# Redesigning an antibody Fv against a Streptomyces helix-turn-helix regulator

The target was a helix-turn-helix transcriptional regulator from Streptomyces: MPPQDHPTWLLDERRALGDRIRERRMWRDLTQEKLAERAGVSRDTVQRIERGTSDPRYSQLARIARALDTPLAELLS

The starting binder was an antibody Fv: VH: EVQLVQSGAEVKKPGASVKVSCKASGYIFTSRNMHWVRQAPGQGLEWIGGILPKRDLTFYRRKFQGRVTMTADTSTSTVYMELSSLRSEDTAVYYCARSIKQGEPKGYWGQGTLVTVSS VL: DVQVTQSPSSLSASVGDRVTITCRSSESITSSSIYNDFSWYLHKPGKAPQLLIYEAHKRASGVPDRFSGSGSGTDFTLTISSLQPEDFATYYCQQYFGGEYTFGQGTKVEIK

Here is the predicted structure of the unmutated complex.
């Protein structure tokens, strides 16, 4: 369950971000493990970000975007 | 066994549209992306675009943006590519090709569909 | 626009020859990604294209050891160490960059 102080719009944005990452990963024919390896993060980190259950750090997003050959701005929009 | 079976040859006039189908079997249809590639007579291969059927998400080469539409019908495991405002240089054999995941042994392509555009 | 220039456009060779085909991209993969999403295909008339190499150097399943790929950044090479009769075909490289796949123009390998 999200904490009481997390607004709905923020949780919705995290889910949308996770969906974009998953869609781009699937477009690139990468498993979560392969994306994690490319990005230098754990597979659990990729999994939680894709599910929207984690608030990712900027550095993690930047590494994932680079691993996907996708500008970070396209993952955020 | 994975198979991609495309619709038959088409003859069109300039300005018309063509819609080519690619029916997939032998795998979970929504588990893979589908790409479209063409080859004009005497020319090389040219990537047109692709679709992720699970999300109905498409990616098109810039030069085809606005003229191509790709769709997927999960109930029939079929991908379609429609190309509009046809010109003579669109004469080509059009292929669908399933994406390959890492570690997979084999790529799969349809048999090709000849589209001829002539006045 | 990404341009992928393949050379030579054609070559004549004999069975047993070592054949080298190169591709040069106008955009370095390493400028936006540290991974080499670069592939090589074989195409014979009347047949669908066949994947030979993916990720610049990895052979697809069932591809003989005589095929090898190398390169990074902007320059990529396919080598056939000892050409066989079944290898006379047109070869294409393919790069992924900037949301698009781009094929080279092809190299036709003909029997001398």
């Amino acid at each position: 369950m999200p904490p009481q102080d997390h607004p709905t719009w923020l949780l919705d944005e995290r889910r949308a971000l996770g969906d974009r990452i998953r869609e781009r990963r699937m477009w690139r024919d990468l498993t979560q493990e392969k994306l994690a390896e490319r990005a230098g993060v754990s597979r659990d980190t990729v999994q939680r970000i894709e599910r929207g259950t984690s608030d990712p750090r900027y550095s993690q997003l930047a590494r994932i975007a680079r691993a996907l050959d996708t500008p970070l701005a396209e993952l955020l929009s | 066994e994975v198979q991609l079976v495309q619709s038959g040859a088409e003859v069109k006039k300039p300005g018309a549209s063509v819609k080519v189908s690619c029916k997939a079997s032998g795998y979970i249809f929504t588990s893979r992306n589908m790409h479209w590639v063409r080859q004009a007579p005497g020319q090389g291969l040219e990537w047109i675009g692709g679709i992720l059927p699970k999300r109905d998400l498409t990616f098109y080469r810039r030069k085809f943006q606005g003229r191509v539409t790709m769709t997927a019908d999960t109930s029939t495991s079929t991908v379609y590519m429609e190309l509009s405002s046809l010109r003579s240089e669109d004469t080509a054999v059009y292929y669908c090709a399933r994406s390959i995941k890492q570690g997979e042994p084999k790529g799969y392509w349809g048999q090709g569909t000849l589209v001829t555009v002539s006045s | 626009d990404v341009q992928v220039t393949q050379s030579p456009s054609s070559l004549s060779a004999s069975v047993g020859d070592r054949v080298t085909i190169t591709c040069r991209s106008s955009e370095s993969i390493t400028s936006s990604s540290i991974y080499n999403d670069f592939s090589w295909y074989l195409h014979k008339p009347g047949k669908a294209p066949q994947l030979l190499i993916y990720e610049a150097h990895k052979r697809a399943s069932g591809v003989p050891d005589r095929f090898s790929g190398s390169g990074s950044g902007t320059d990529f090479t396919l080598t056939i160490s000892s050409l066989q009769p079944e290898d006379f075909a047109t070869y294409y490289c393919q790069q992924y960059f900037g949301g698009e796949y781009t094929f080279g123009q092809g190299t036709k390998v003909e029997i001398k």

The site was mostly helical. It ran from D19 through E23, R24, M26, W27 and R28 to the loop residue D29, and also took in K34, R38, R66, A67 and another loop residue, D69. Target residues carry no prefix, while H: and L: mark the binder's heavy and light chains. Numbering is sequential along each chain and follows no antibody convention.

In the starting model, the heavy chain gathered around M26 and W27 and paired H:R55 with E23, while the light chain met R28, R38, A67 and D69. Each variant was built on the best design so far, called the working design, and compared with it. All structures and effects on binding described here were computed, and none was measured.

1. The swap H:L52D ranked far worse than the starting design. In CDR-H2, the leucine had packed against M26, one nonpolar side chain resting on another. The variant could not be placed reliably on the target, so the contacts of the aspartate were unknown. A likely explanation is that a short, charged side chain offers methionine little hydrophobic surface and is costly to remove from water.

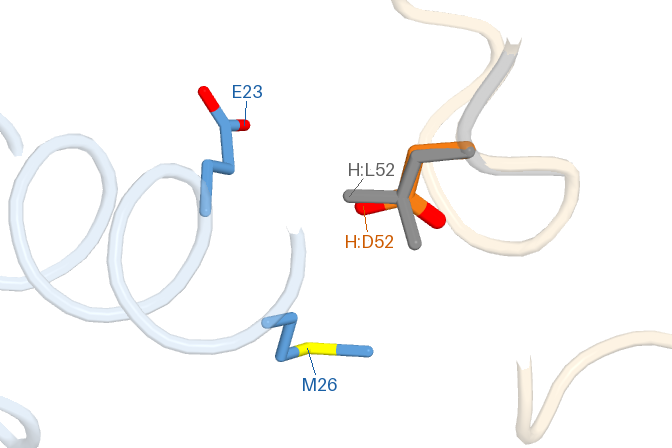
H:L52D, laid onto the earlier design's pose near E23 and M26, with the old side chain in gray, the new one in orange and target residues in blue. Dashes in these pictures mark polar contacts in a single prediction; some don't hold up in repeat predictions, and the text doesn't count them.

2. With L:Y96W/L:F97N, both in CDR-L3, the modelled interface deteriorated sharply. L:Y96 had lain against R28 and D69, whereas L:F97 had only grazed D69. No dependable binding arrangement emerged for the variant. The larger indole may not have fitted the space the tyrosine occupied, or losing the phenylalanine may have unsettled the loop. Because the swaps came together, neither could be blamed alone.

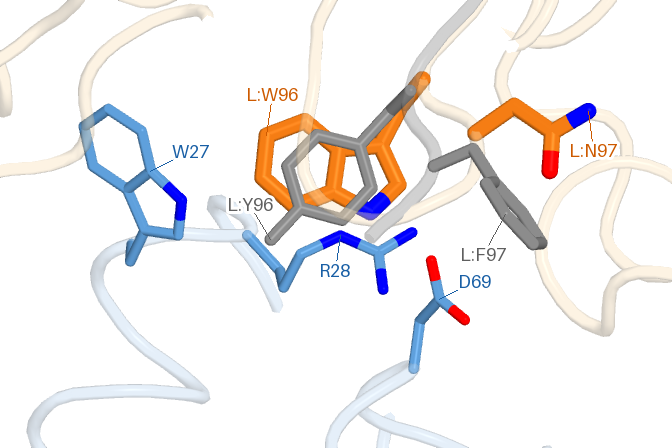
L:Y96W/L:F97N, shown with target residues W27, R28 and D69.

3. The single swap L:Y96N was expected to give a weaker binder. It removed the ring that had packed on R28 and D69, and the new complex was too uncertain to interpret. Asparagine can form hydrogen bonds, but it lacks the reach of tyrosine and the flat face that lies well against an arginine. Polarity alone seemed insufficient at this position.

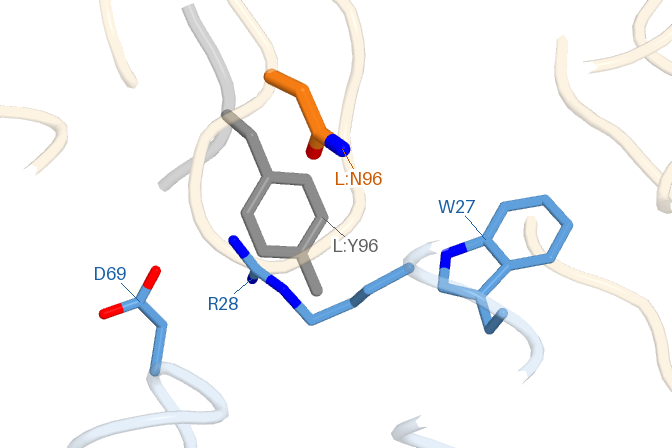
L:Y96N beside W27, R28 and D69 of the target.

4. H:G50L was predicted to destabilize the complex greatly. This CDR-H2 glycine had made only glancing contact with W27, around which H:N33, H:H35, H:W47 and H:F59 were already packed. The variant had no trustworthy pose, but crowding was a reasonable inference: having no side chain, glycine may have left room for the target's tryptophan. A sparse contact does not always mark a cavity that can be filled.

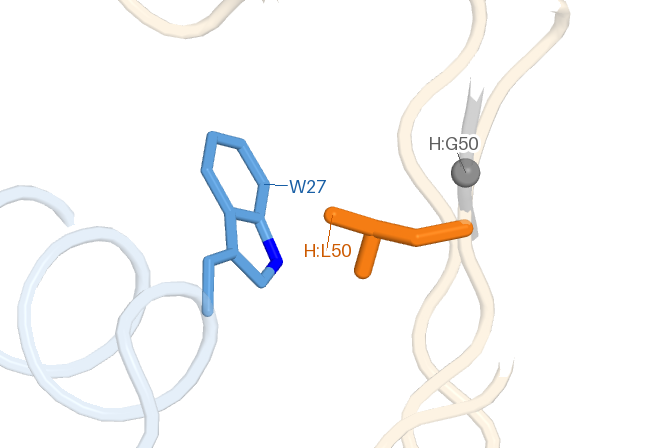
H:G50L and the target's W27.

5. L:Y35F ranked better. In CDR-L1, the tyrosine had packed on R38 and A67 and formed a hydrogen bond to the backbone of R38. Phenylalanine kept the packing and gave up that bond, while elsewhere L:Y96 gained a hydrogen bond to W27. The ring therefore appeared to be the useful part. The hydroxyl may not have repaid the cost of shedding water, or its removal may have let the light chain settle more favorably. This variant became the working design.

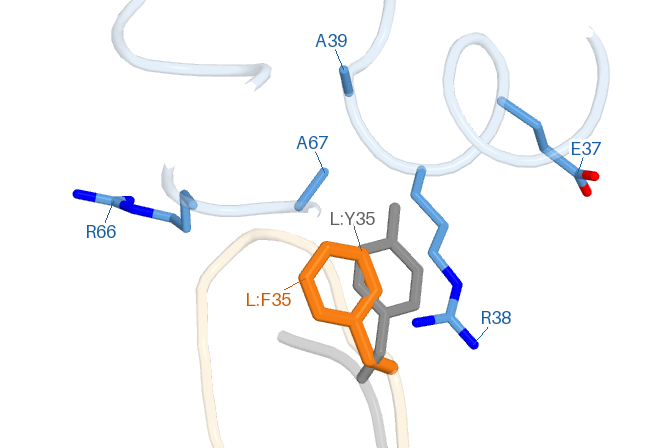
L:Y35F among target residues E37, R38, A39, R66 and A67.

6. The L:Y96D variant was expected to be a much weaker binder than the new working design. The tyrosine it replaced now had a hydrogen bond to W27 as well as its packing on R28 and D69. Aspartate could in principle pair with R28, but there was no reliable model to show such a bridge. As with asparagine, the ring was lost, and a negative charge near D69 may have added a further penalty.

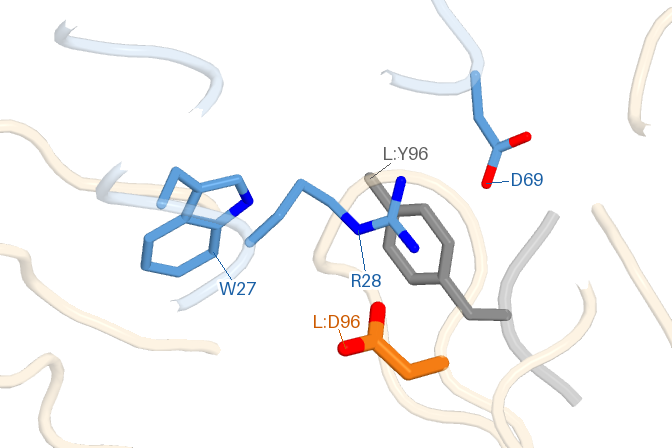
L:Y96D with W27, R28 and D69 of the target.

7. H:G50Y ranked far worse. The glycine's light touch on W27 again gave way to a complex that could not be modelled with confidence. Aromatic rings often pack well against tryptophan, but only where there is space for them. The similar results with leucine and tyrosine suggested that bulk was the difficulty, whether aliphatic or aromatic.

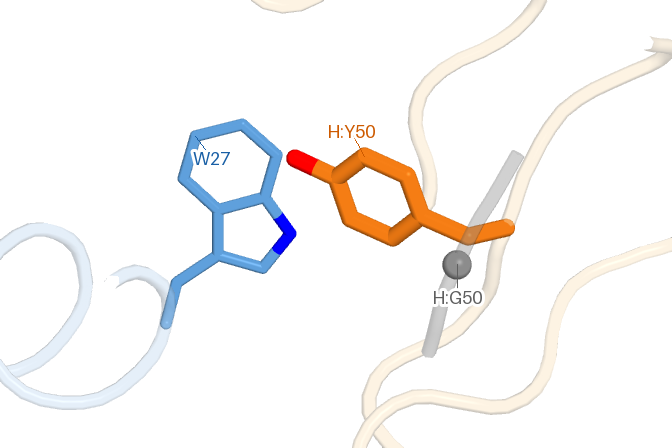
H:G50Y next to target residue W27.

8. The modelled interface deteriorated with H:S99V. The serine, in CDR-H3, had formed a hydrogen bond to D29, and valine merely packed against that residue. Elsewhere, H:L52 gained packing on E23 and H:K54 lost its packing on M26. A carboxylate is generally better served by a hydroxyl than by methyl groups, so the lost hydrogen bond was the probable cause, although the shifts in CDR-H2 may have contributed.

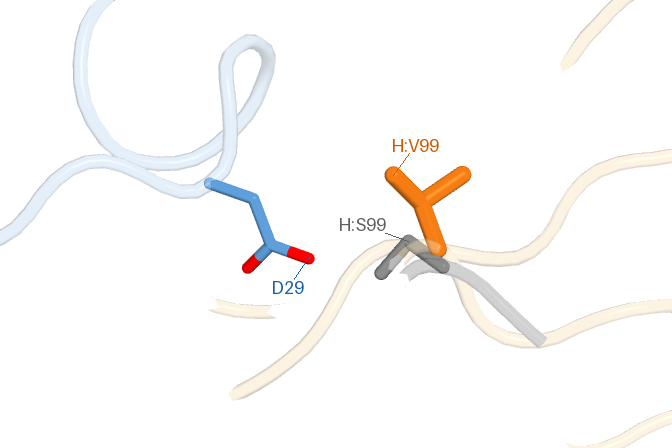
H:S99V and the target's D29.

9. L:D37E/L:Y101H was predicted to destabilize the complex severely. L:D37, in CDR-L1, had formed salt bridges with both R28 and R38, while L:Y101, in CDR-L3, had only brushed W27 and R28. The variant's position on the target was uncertain. Glutamate keeps the charge but adds a methylene group, which could have carried the carboxylate out of register with the arginines. An effect of the histidine could not be excluded, since neither swap was tried separately.

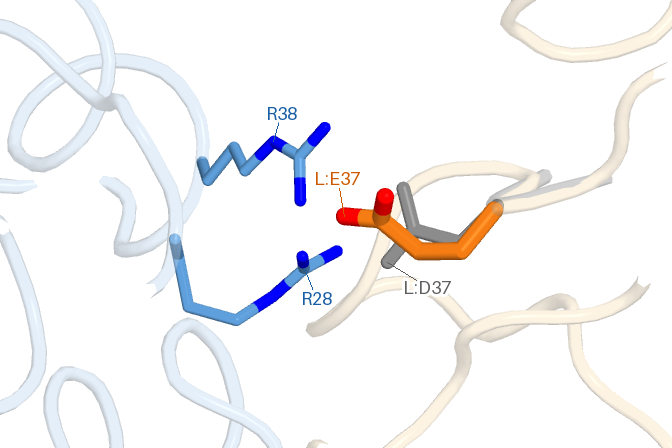
L:D37E, laid onto the earlier design's pose, with target residues R28 and R38.

10. H:F59S/L:E55W ranked far worse. H:F59, in CDR-H2, had packed on R24 and W27. L:E55, in CDR-L2, had bridged to R38 in the starting model, but in the working design it only skimmed K34. No convincing complex was obtained. Serine would remove an aromatic surface from beside W27, and tryptophan would replace an acid with a bulky ring near basic target residues. Either change, or both, could have been responsible.

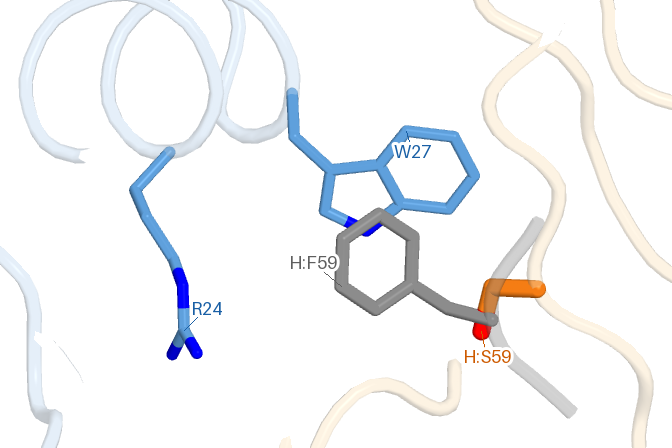
H:F59S beside R24 and W27 of the target.

11. H:F59W, made alone, was expected to yield a far weaker binder. The position stayed aromatic, yet the phenylalanine's packing on R24 and W27 was not replaced by any well-defined arrangement. Presumably the wider indole fitted poorly against these residues. The serine variant was also consistent with a need for a ring of about phenylalanine's size, though its accompanying swap made it weaker evidence.

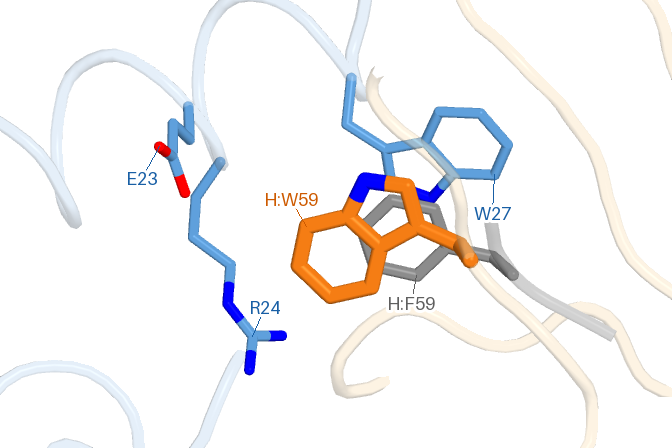
H:F59W with target residues E23, R24 and W27.

12. H:H35V ranked worse. The CDR-H1 histidine had packed on W27, which the shorter valine scarcely reached, and H:R55 also lost its packing on E23. Greater hydrophobicity apparently could not make up for lost contact. Read alongside the swaps at H:G50, this suggested a closely fitted pocket for W27, sensitive both to added bulk and to a trimmed wall.

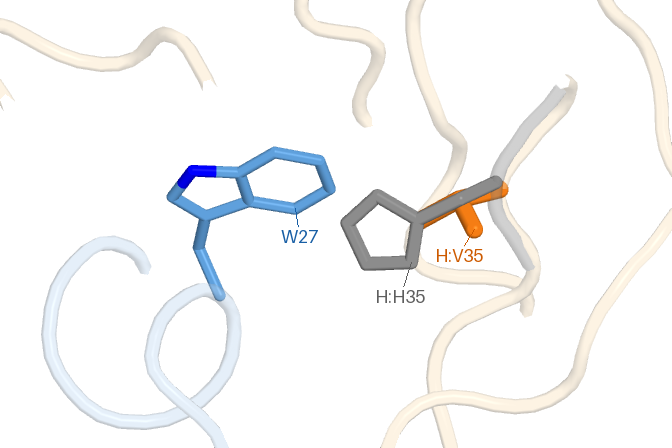
H:H35V and target residue W27.

13. With H:L57K/L:G99T, the modelled interface improved. In CDR-H2, lysine packed on E23 as leucine had, placing a positive charge near the acid without forming a salt bridge. In CDR-L3, the glycine had hardly touched D69, whereas threonine packed on R24 and W27 and used its backbone to form a hydrogen bond to W27. Elsewhere, H:L52 gained packing on E23, H:R55 gained a salt bridge with D19, and L:Y96 exchanged packing on D69 for packing on W27. Fuller enclosure of W27 and a better charge match near D19 and E23 were both plausible causes, and the credit could not be divided. Both swaps joined L:Y35F in the working design.

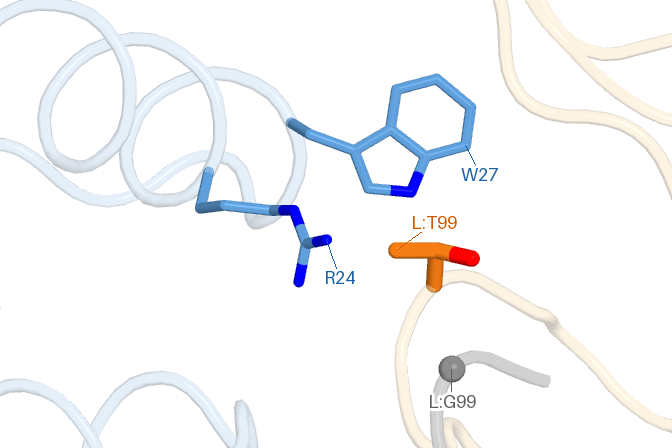
L:G99T beside the target's R24 and W27.

14. H:E104M/L:I34E was predicted to destabilize the complex greatly. Neither glutamate nor methionine at the CDR-H3 position made lasting contact with the target. In CDR-L1, L:I34 had just reached R66, and its replacement formed a salt bridge with that arginine. L:F97 also gained packing on D69, but L:Y96 lost its packing on W27 and the backbone of L:G98 lost its hydrogen bond to D69. These losses may have outweighed the new ion pair, or the methionine may have acted indirectly on its loop. The contacts did not fully explain so large a decline.

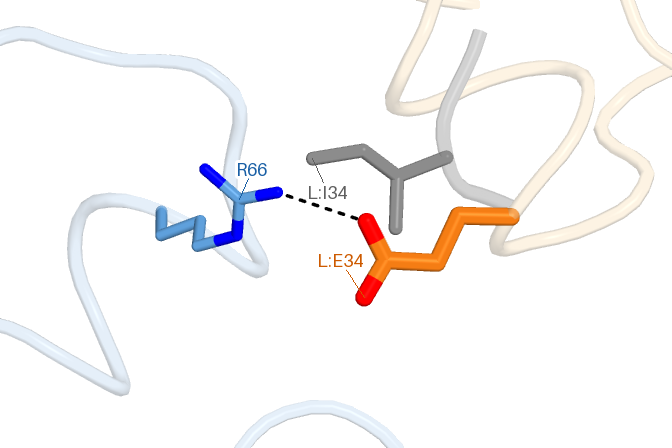
L:I34E and target residue R66.

15. H:Q102E ranked about the same as the working design. Glutamine and glutamate at this CDR-H3 position each made only marginal contact with K34. The added negative charge produced no salt bridge, perhaps because water screened an already loose encounter. The swap was not carried forward.

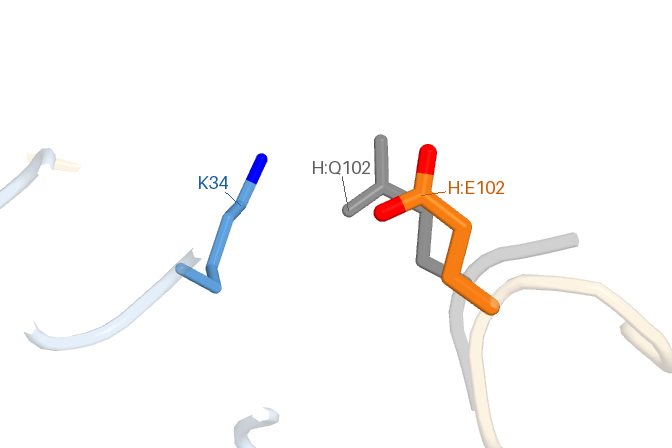
H:Q102E near K34 of the target.

The best design overall carried H:L57K/L:Y35F/L:G99T and ranked far better than the start, with moderate confidence in its predicted interface. Its sequence was: VH: EVQLVQSGAEVKKPGASVKVSCKASGYIFTSRNMHWVRQAPGQGLEWIGGILPKRDKTFYRRKFQGRVTMTADTSTSTVYMELSSLRSEDTAVYYCARSIKQGEPKGYWGQGTLVTVSS VL: DVQVTQSPSSLSASVGDRVTITCRSSESITSSSIFNDFSWYLHKPGKAPQLLIYEAHKRASGVPDRFSGSGSGTDFTLTISSLQPEDFATYYCQQYFGTEYTFGQGTKVEIK

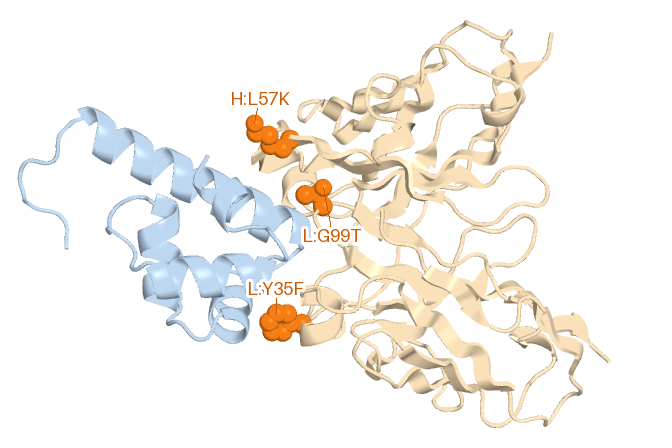
The whole final complex, with the target in pale blue, the binder in pale orange and the side chains that differ from the start as orange spheres.

Against this target, the predictions favored a binder that closely enclosed W27. In the final model, H:N33, H:H35, H:W47, H:F59, L:Y96, L:T99 and L:Y101 all packed against it, and glycine at H:50 probably left it room. Histidine was preferred at H:35, phenylalanine at H:59 and tyrosine at L:96, where the ring also lay against R28. On either side, the favored residues were nonpolar, with leucine at H:52 against M26 and phenylalanine at L:35 against R38 and A67.

Around this core, the predictions favored well-placed polar partners: a small hydroxyl at H:99 for D29, aspartate at L:37 for R28 and R38, and arginine at H:55 for D19 and E23. Hydrogen bonds also linked H:N33 to the target backbone and the backbone of L:G98 to D69. Of these positions, H:33, H:55 and L:98 were never varied, and L:37 changed only alongside another swap. Lysine at H:57 and threonine at L:99 were supported only as a pair.

The changes to avoid, by the same predictions, were bulk at H:50, an acid at H:52, a larger ring at H:59, small polar residues at L:96, and valine at H:35 or H:99. Variants that offered new acids to K34 or R66 brought no predicted gain, so preserving the fit around W27 appeared to matter more than adding charge pairs at the rim.